Side-chain edits in a minibinder against a DUF5678 protein

The target was a bacterial DUF5678 domain-containing protein.

Target sequence: MRDSRWDPADTVKCEQIWKEYQQQHDLSARYGQTAGIDPKTGRIWFGESIRDVVNQREAEGLKSPLFFERVGHETYYLKGGRR

Starting binder: GILEELLEELREVIARFRAIENGEISYSAEELEELLDEAEERLEELHDKLEEAIEAEDEAGENEGMEEAEVYFTIQNGHRIIRRFRERLAAAAQ

Folding the sequences together gives this model.
């Protein structure tokens, strides 16, 4: 059974979590990595790709949906038409 | 499979707005508002169908974590691009 359906509000919440996290942490060592964010807990996973984040989540026995974003200082989620 | 077909439809909706963003297609502000309303409605329909398809695969033991992640990544991209265009239209109206 799934934890929850993903709504637009979940996307907005994750964007806010990510914005605040970037303001409070130096992410220069993680530039180009992928962040996966759970809107229910605010927890963030970092990996080299979405697959890497998914693999970490599966190793923990977790399957709930995540928000995905690429680490970059002035980059928002839809940069350059890439995913 | 049905998930791949639904994802492709969702990606096509997103691609239309990326083409507008890139200047490949142009519309008046009024036309763009109508297109955004239609796209938002279609995205909601596709989102529901994708959730149903994921749940069915999960019950059959066929759900793969990467496939599910790709679905949600695509859904969130749809939410983001619609909101970005609505914000641009609102700013232009000031």
């Amino acid at each position: 059974m799934r934890d929850s359906r993903w709504d637009p509000a979940d996307t907005v919440k994750c964007e806010q979590i990510w914005k605040e996290y970037q303001q409070q942490h130096d992410l220069s060592a993680r530039y180009g990595q992928t962040a996966g964010i759970d809107p229910k807990t605010g927890r963030i996973w970092f990996g080299e790709s979405i697959r890497d984040v998914v693999n970490q989540r599966e190793a923990e026995g977790l399957k709930s949906p995540l928000f995905f974003e690429r680490v970059g200082h002035e980059t928002y989620y839809l940069k350059g038409g890439r995913r | 499979g049905i998930l791949e077909e639904l994802l492709e439809e969702l990606r096509e909706v997103i691609a239309r707005f990326r083409a507008i963003e890139n200047g490949e297609i142009s519309y008046s502000a009024e036309e763009l508002e109508e297109l955004l309303d239609e796209a938002e409605e279609r995205l909601e329909e596709l989102h529901d169908k994708l959730e149903e398809a994921i749940e069915a695969e999960d019950e059959a033991g066929e759900n793969e974590g990467m496939e599910e992640a790709e679905v949600y990544f695509t859904i969130q991209n749809g939410h983001r691009i619609i909101r970005r265009f609505r914000e641009r239209l609102a700013a232009a109206a000031q």

All structures were computed, and effects on binding were estimated from them rather than measured.

Step 1 made two edits to the starting binder, the first baseline: R11E and G65A. R11, in helix 1, had no lasting target contact, while G65, in helix 3, grazed target V54 and E58. The modelled interaction got weaker, and the baseline stayed. The variant could not be placed reliably on the target. Perhaps position 65 lacked room for a methyl group, though the charge reversal may also have mattered.

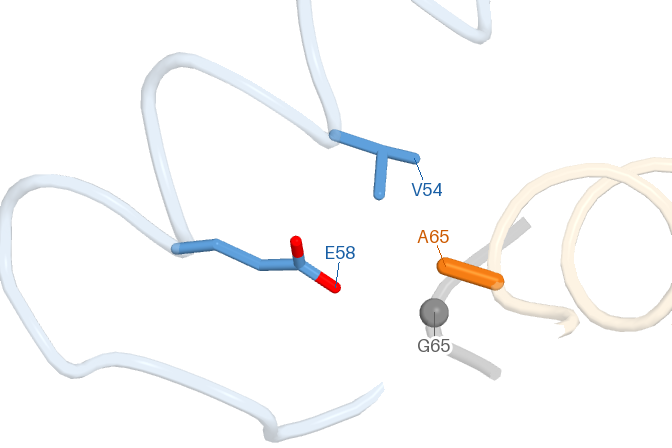
G65A beside target V54 and E58, with the old residue gray, the new one orange and target residues blue. These views use one predicted model apiece and draw its polar contacts as dashes; only those that persist from model to model count as bonds in the text.

Step 2 was E68Q in helix 3, where the glutamate formed a salt bridge with target R2. This was predicted to strengthen binding and became the baseline. Q68 hydrogen-bonded to the backbone of target K63, plausibly because an amide can donate a hydrogen bond and a carboxylate cannot. Binder E55 took over the bridge to R2, while binder Q76 gained packing against target W6 and moved its backbone hydrogen bond from target F68 to L66.

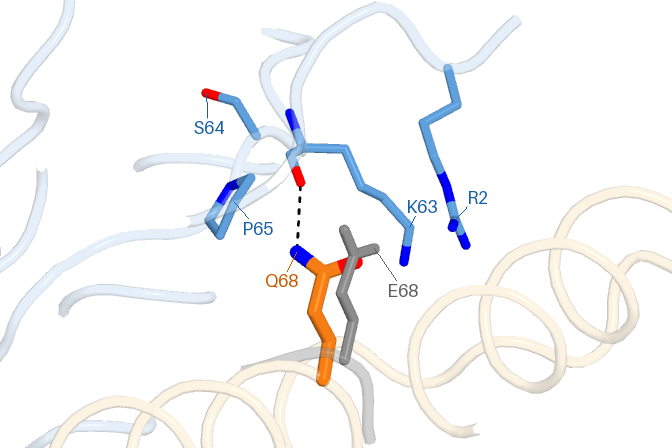
E68Q with target R2, K63, S64 and P65.

Step 3, N77H, changed a helix 3 residue that brushed target Y77. The modelled interaction became much weaker, and the edit was dropped. No dependable binding geometry emerged; the ring may have been too bulky for this edge of the interface.

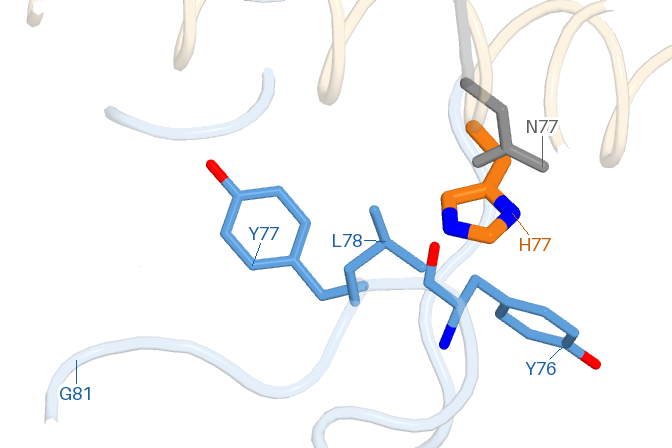
N77H near target Y76, Y77 and L78.

Step 4 paired I14W with H47E. I14, in helix 1, had no regular target partner, but H47, in helix 2, packed against target R5 and W6 and hydrogen-bonded to R5 and the W6 backbone. Predicted binding weakened sharply, and neither edit was kept. The binder's placement was uncertain. Glutamate probably could not replace histidine's contacts, although the large tryptophan could also have disturbed the fold.

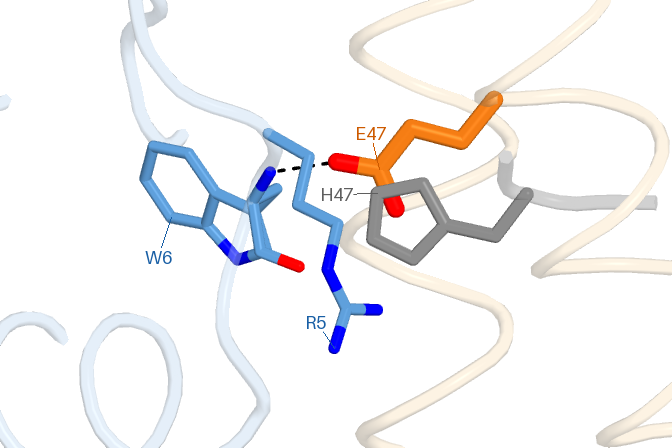
H47E beside target R5 and W6.

Step 5 tried A69M in helix 3, where alanine rested against target F68. The edit was predicted to weaken binding greatly and was discarded. No trustworthy complex resulted, suggesting that methionine was too long for a spot where the helix lay close to the target.

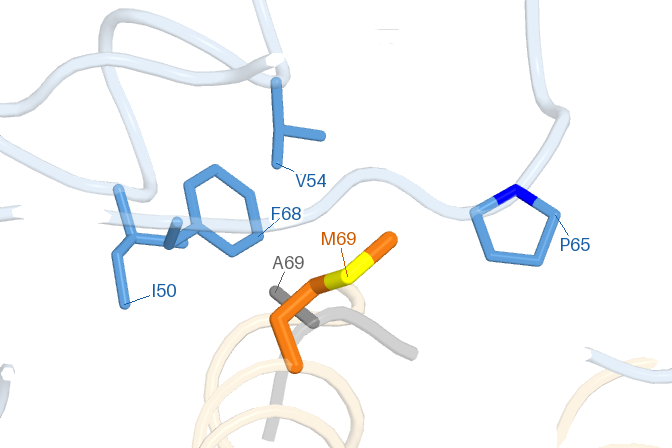
A69M among target I50, V54, P65 and F68.

Step 6 combined E44I and E70K. E44, in helix 2, formed a salt bridge with target R5; E70, in helix 3, had no consistent contact. The modelled interaction got far weaker, so the baseline held. The binding mode was unresolved. Losing the bridge and adding positive charge near the target's arginines were both possible causes.

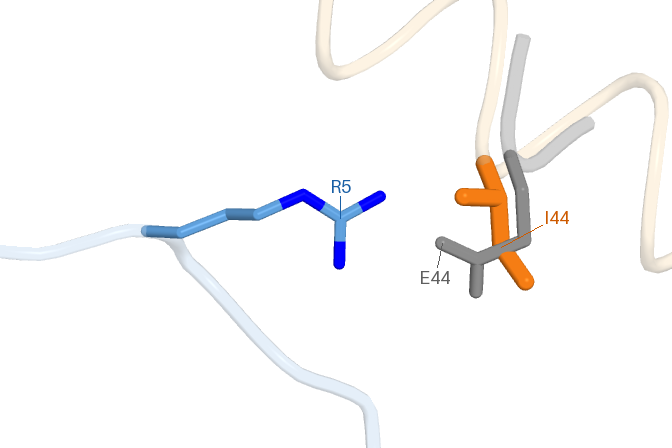
E44I beside target R5, with the variant superimposed on the baseline's pose.

Step 7 introduced I14K, away from the interface, and N77Y, where asparagine lightly touched target Y77. Binding was predicted to be much weaker, and both edits were set aside. The variant had no well-defined placement. As with N77H, a ring may have crowded the site, but the lysine's share was unknown.

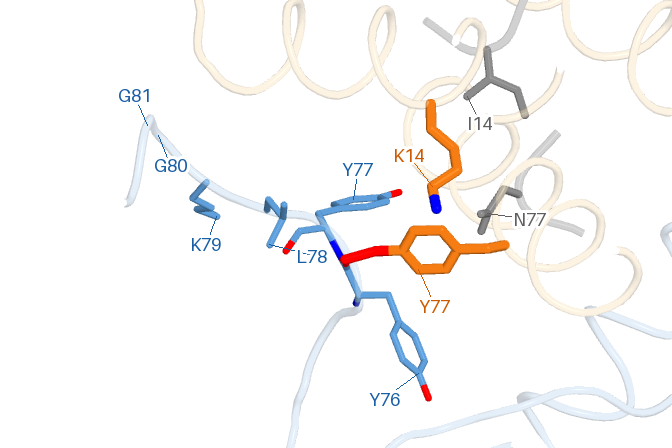
N77Y and I14K, with target residues Y76 through G81.

Step 8 made the single edit E70I, at a glutamate without a stable target partner. The modelled interaction weakened, and E70 was retained. Isoleucine only skimmed target I50, while binder E44, Q68 and H79 lost their respective contacts with target R5, K63 and W6. The binder seemed to have shifted for little hydrophobic gain.

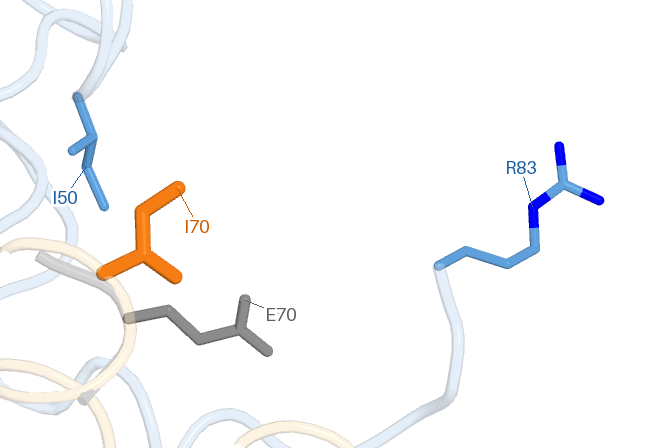
E70I near target I50 and R83.

Step 9, A69G, removed the methyl group lying against target F68. This was predicted to weaken binding severely, and alanine stayed. The complex could not be modelled with confidence. Glycine offers less packing and favors helices less; together with A69M, this suggested a snug space suited to alanine.

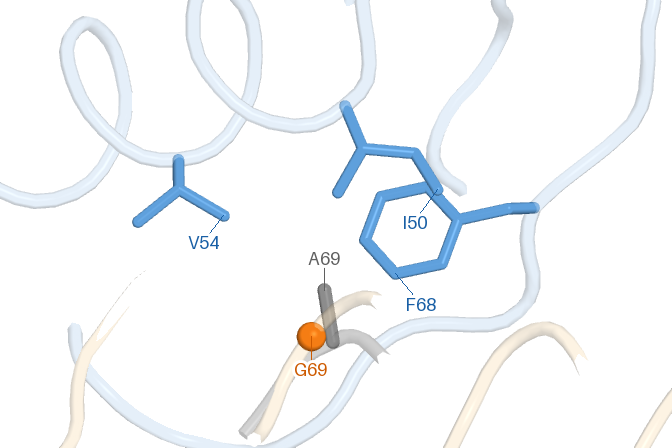
A69G with target I50, V54 and F68.

Step 10 joined H47L to F73Y. H47 packed and hydrogen-bonded at target R5 and W6, and F73, in helix 3, leaned on target Y76. The modelled interaction was far weaker, and the pair was dropped. No reliable arrangement was found, possibly because leucine's side chain cannot form hydrogen bonds.

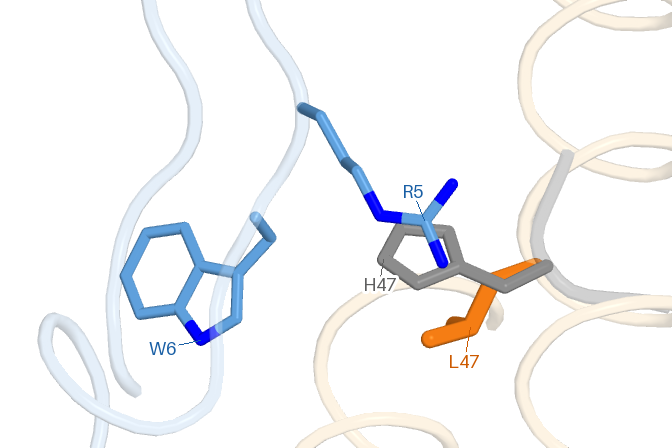
H47L beside target R5 and W6.

Step 11 joined H47R to F73Y, starting from the same contacts with target R5, W6 and Y76. The modelled interaction got stronger, and both edits entered the baseline. R47 lay against target R5 and kept the hydrogen bond to the W6 backbone, while Y73 just reached target F68. Since step 10 also carried F73Y, the comparison isolated arginine's advantage over leucine, probably its ability to donate hydrogen bonds, even beside another positive charge. The gain over the previous baseline could not be assigned to either edit alone.

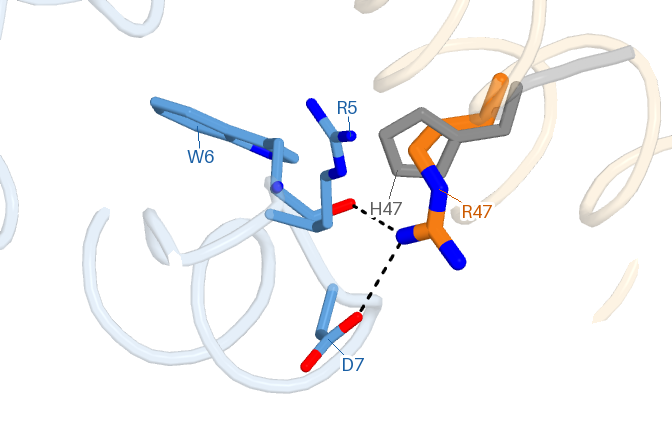
H47R with target R5, W6 and D7.

Step 12, Q68E, restored glutamate where glutamine hydrogen-bonded to the backbone of target K63. Predicted binding became much weaker, so Q68 remained. The variant's position was uncertain, but the result agreed with step 2: this site appeared to prefer a neutral hydrogen-bond donor to an acid.

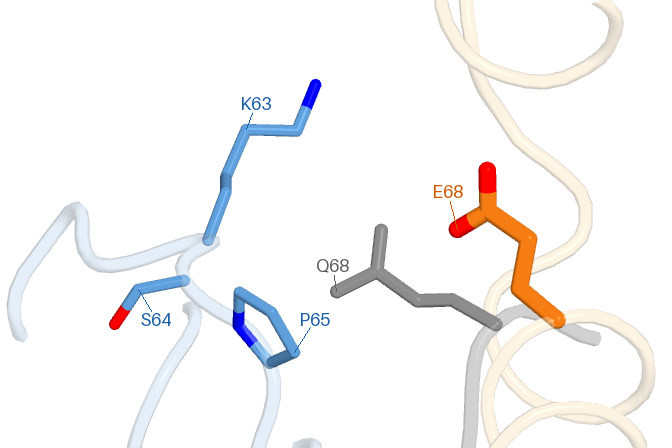
Q68E near target K63, S64 and P65, with the variant overlaid on the baseline's pose.

Step 13 placed Y72W and Q76W in helix 3. Y72 sat against target W6 and P65, and Q76 against target F67. The pair was predicted to weaken binding greatly and was not kept. There was no convincing fit, perhaps because the middle of the interface could not accommodate two indole rings.

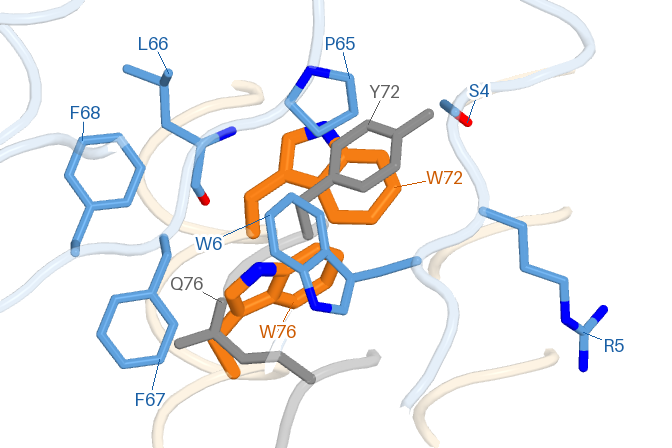
Y72W and Q76W with target W6, P65, F67 and their neighbors.

Step 14 made E51Q and E52Q in helix 2. E51 packed against target R5, formed a salt bridge with it and hydrogen-bonded to the W6 backbone; E52 only grazed R5. The modelled interaction weakened sharply, and both acids stayed. The new contacts could not be determined, but removing negative charge beside the target's arginine was a likely cause.

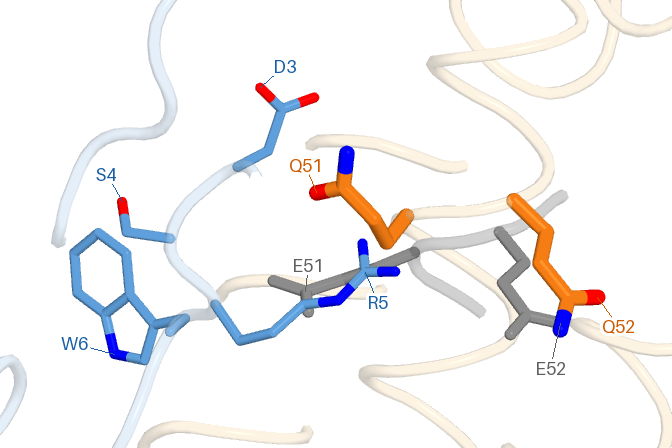
E51Q and E52Q near target D3 through W6, with the variant superimposed on the baseline's pose.

Step 15 combined Y73F and Q76G. Y73 brushed target F68, and Q76 packed against target F67. Binding was predicted to be far weaker, leaving the baseline unchanged. F73 packed against target F68 and Y76, and binder R47 gained packing with target W6, but G76 made only glancing contact with target W6, T11 and F67. Losing glutamine's bulk and loosening the helix may have outweighed the added packing, though the edits were not separated.

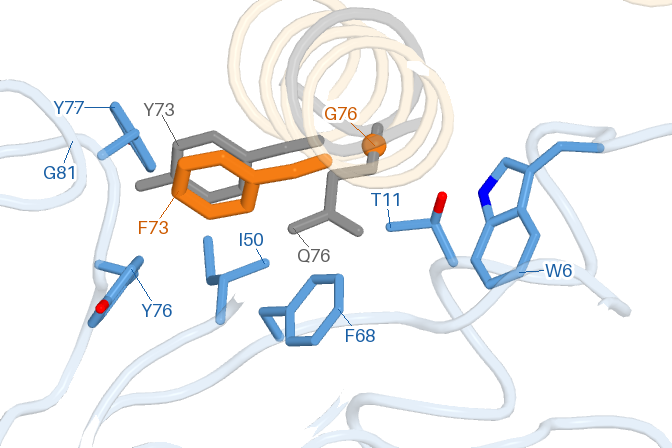
Y73F and Q76G amid target residues including W6, T11, F68 and Y76.

Step 16 applied R47E and E51D to two residues that both engaged target R5 and the W6 backbone. The modelled interaction got much weaker, and the edits were discarded. The binder found no clear placement. Added negative charge near R5 was apparently not enough: aspartate may have been too short, and glutamate could not donate hydrogen bonds as arginine did.

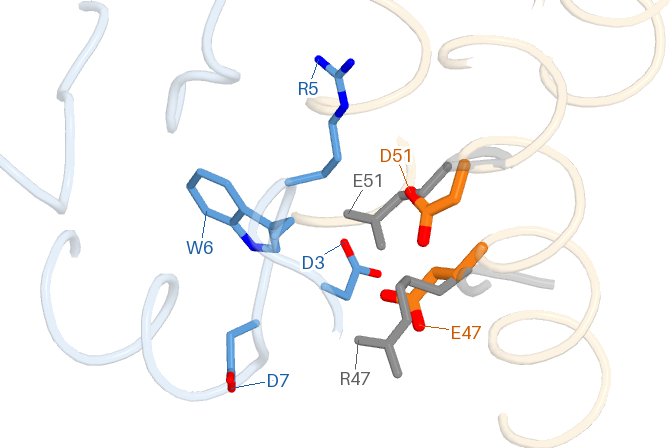
R47E and E51D with target D3, R5, W6 and D7.

Step 17 tried E51Y with I75F. E51 held target R5 and the W6 backbone, while I75, in helix 3, lightly touched W6. A large weakening of binding was predicted, and neither edit was carried forward. The complex was poorly defined. Tyrosine could not supply the salt bridge, and either ring might have crowded the target loop.

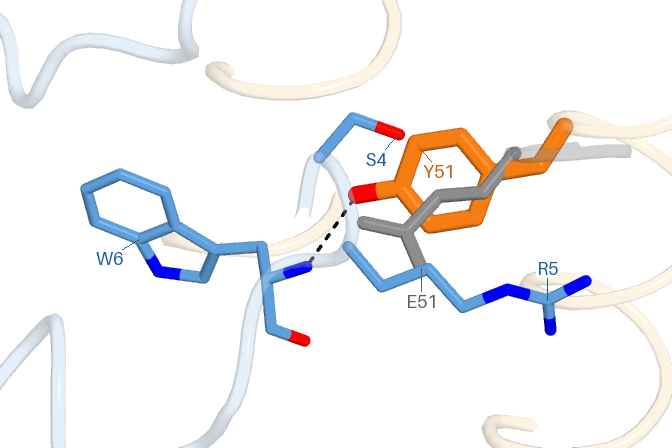
E51Y beside target S4, R5 and W6.

Step 18 paired E4K with E55Q. E4, in helix 1, had no persistent target contact, and E55, in helix 2, by then formed a salt bridge with target R5. The modelled interaction got stronger, and the variant became the baseline. Neither new residue made a lasting contact, although binder Y73 now packed against target F68. The contacts did not clearly explain the gain.

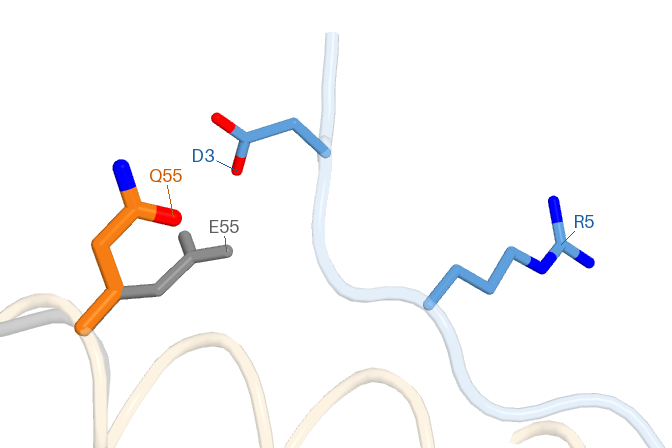
E55Q near target D3 and R5.

The best design overall carried E4K, H47R, E55Q, E68Q and F73Y. Its interface was modelled with confidence, and it was predicted to bind far more strongly than the start.

Final binder: GILKELLEELREVIARFRAIENGEISYSAEELEELLDEAEERLEELRDKLEEAIQAEDEAGENEGMEQAEVYYTIQNGHRIIRRFRERLAAAAQ

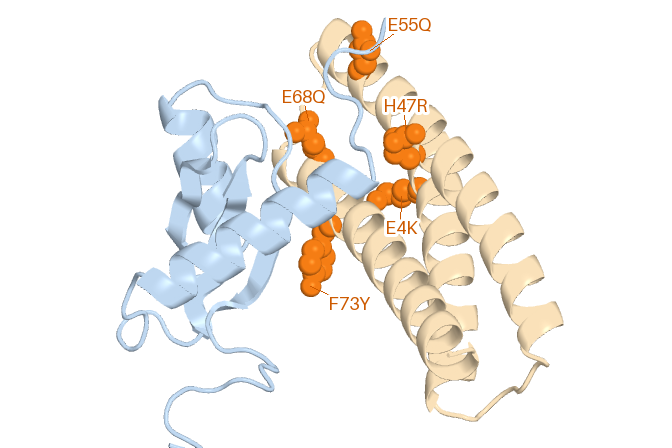
The final complex, with the target pale blue, the binder pale orange and side chains that differ from the start as orange spheres.

Against this target, the predictions favored a binder whose helix 2 met the R5 to D7 loop with polar side chains. Position 47 suited a hydrogen-bond donor, with arginine reaching the target W6 backbone and forming a salt bridge with D7. Binder D48 paired with target R5, E51 engaged R5 and the W6 backbone, and binder D58 paired with target K63.

Along helix 3, the favored design set a hydrophobic M66 against target I50, R51 and V54, a neutral Q68 at the target K63 backbone, and a small A69 against target F68. Aromatic Y72 covered target W6 and P65, Y73 met target F68, and Q76 packed against target F67 while hydrogen-bonding to the F68 backbone. Farther along, binder H79 hydrogen-bonded to target T11, R80 paired with target E15 and E69, and binder R83 also paired with E15. Binder positions 48, 58, 66, 79, 80 and 83 were never varied, so their roles rested on modelled contacts alone.

The predictions most directly disfavored glutamate at binder position 68, methionine or glycine at 69, isoleucine at 70, histidine at 77, and leucine in place of arginine at 47. With less certainty, because the edits came in pairs, they also argued against an acid at 47, replacing E51, and tryptophan or glycine at 76.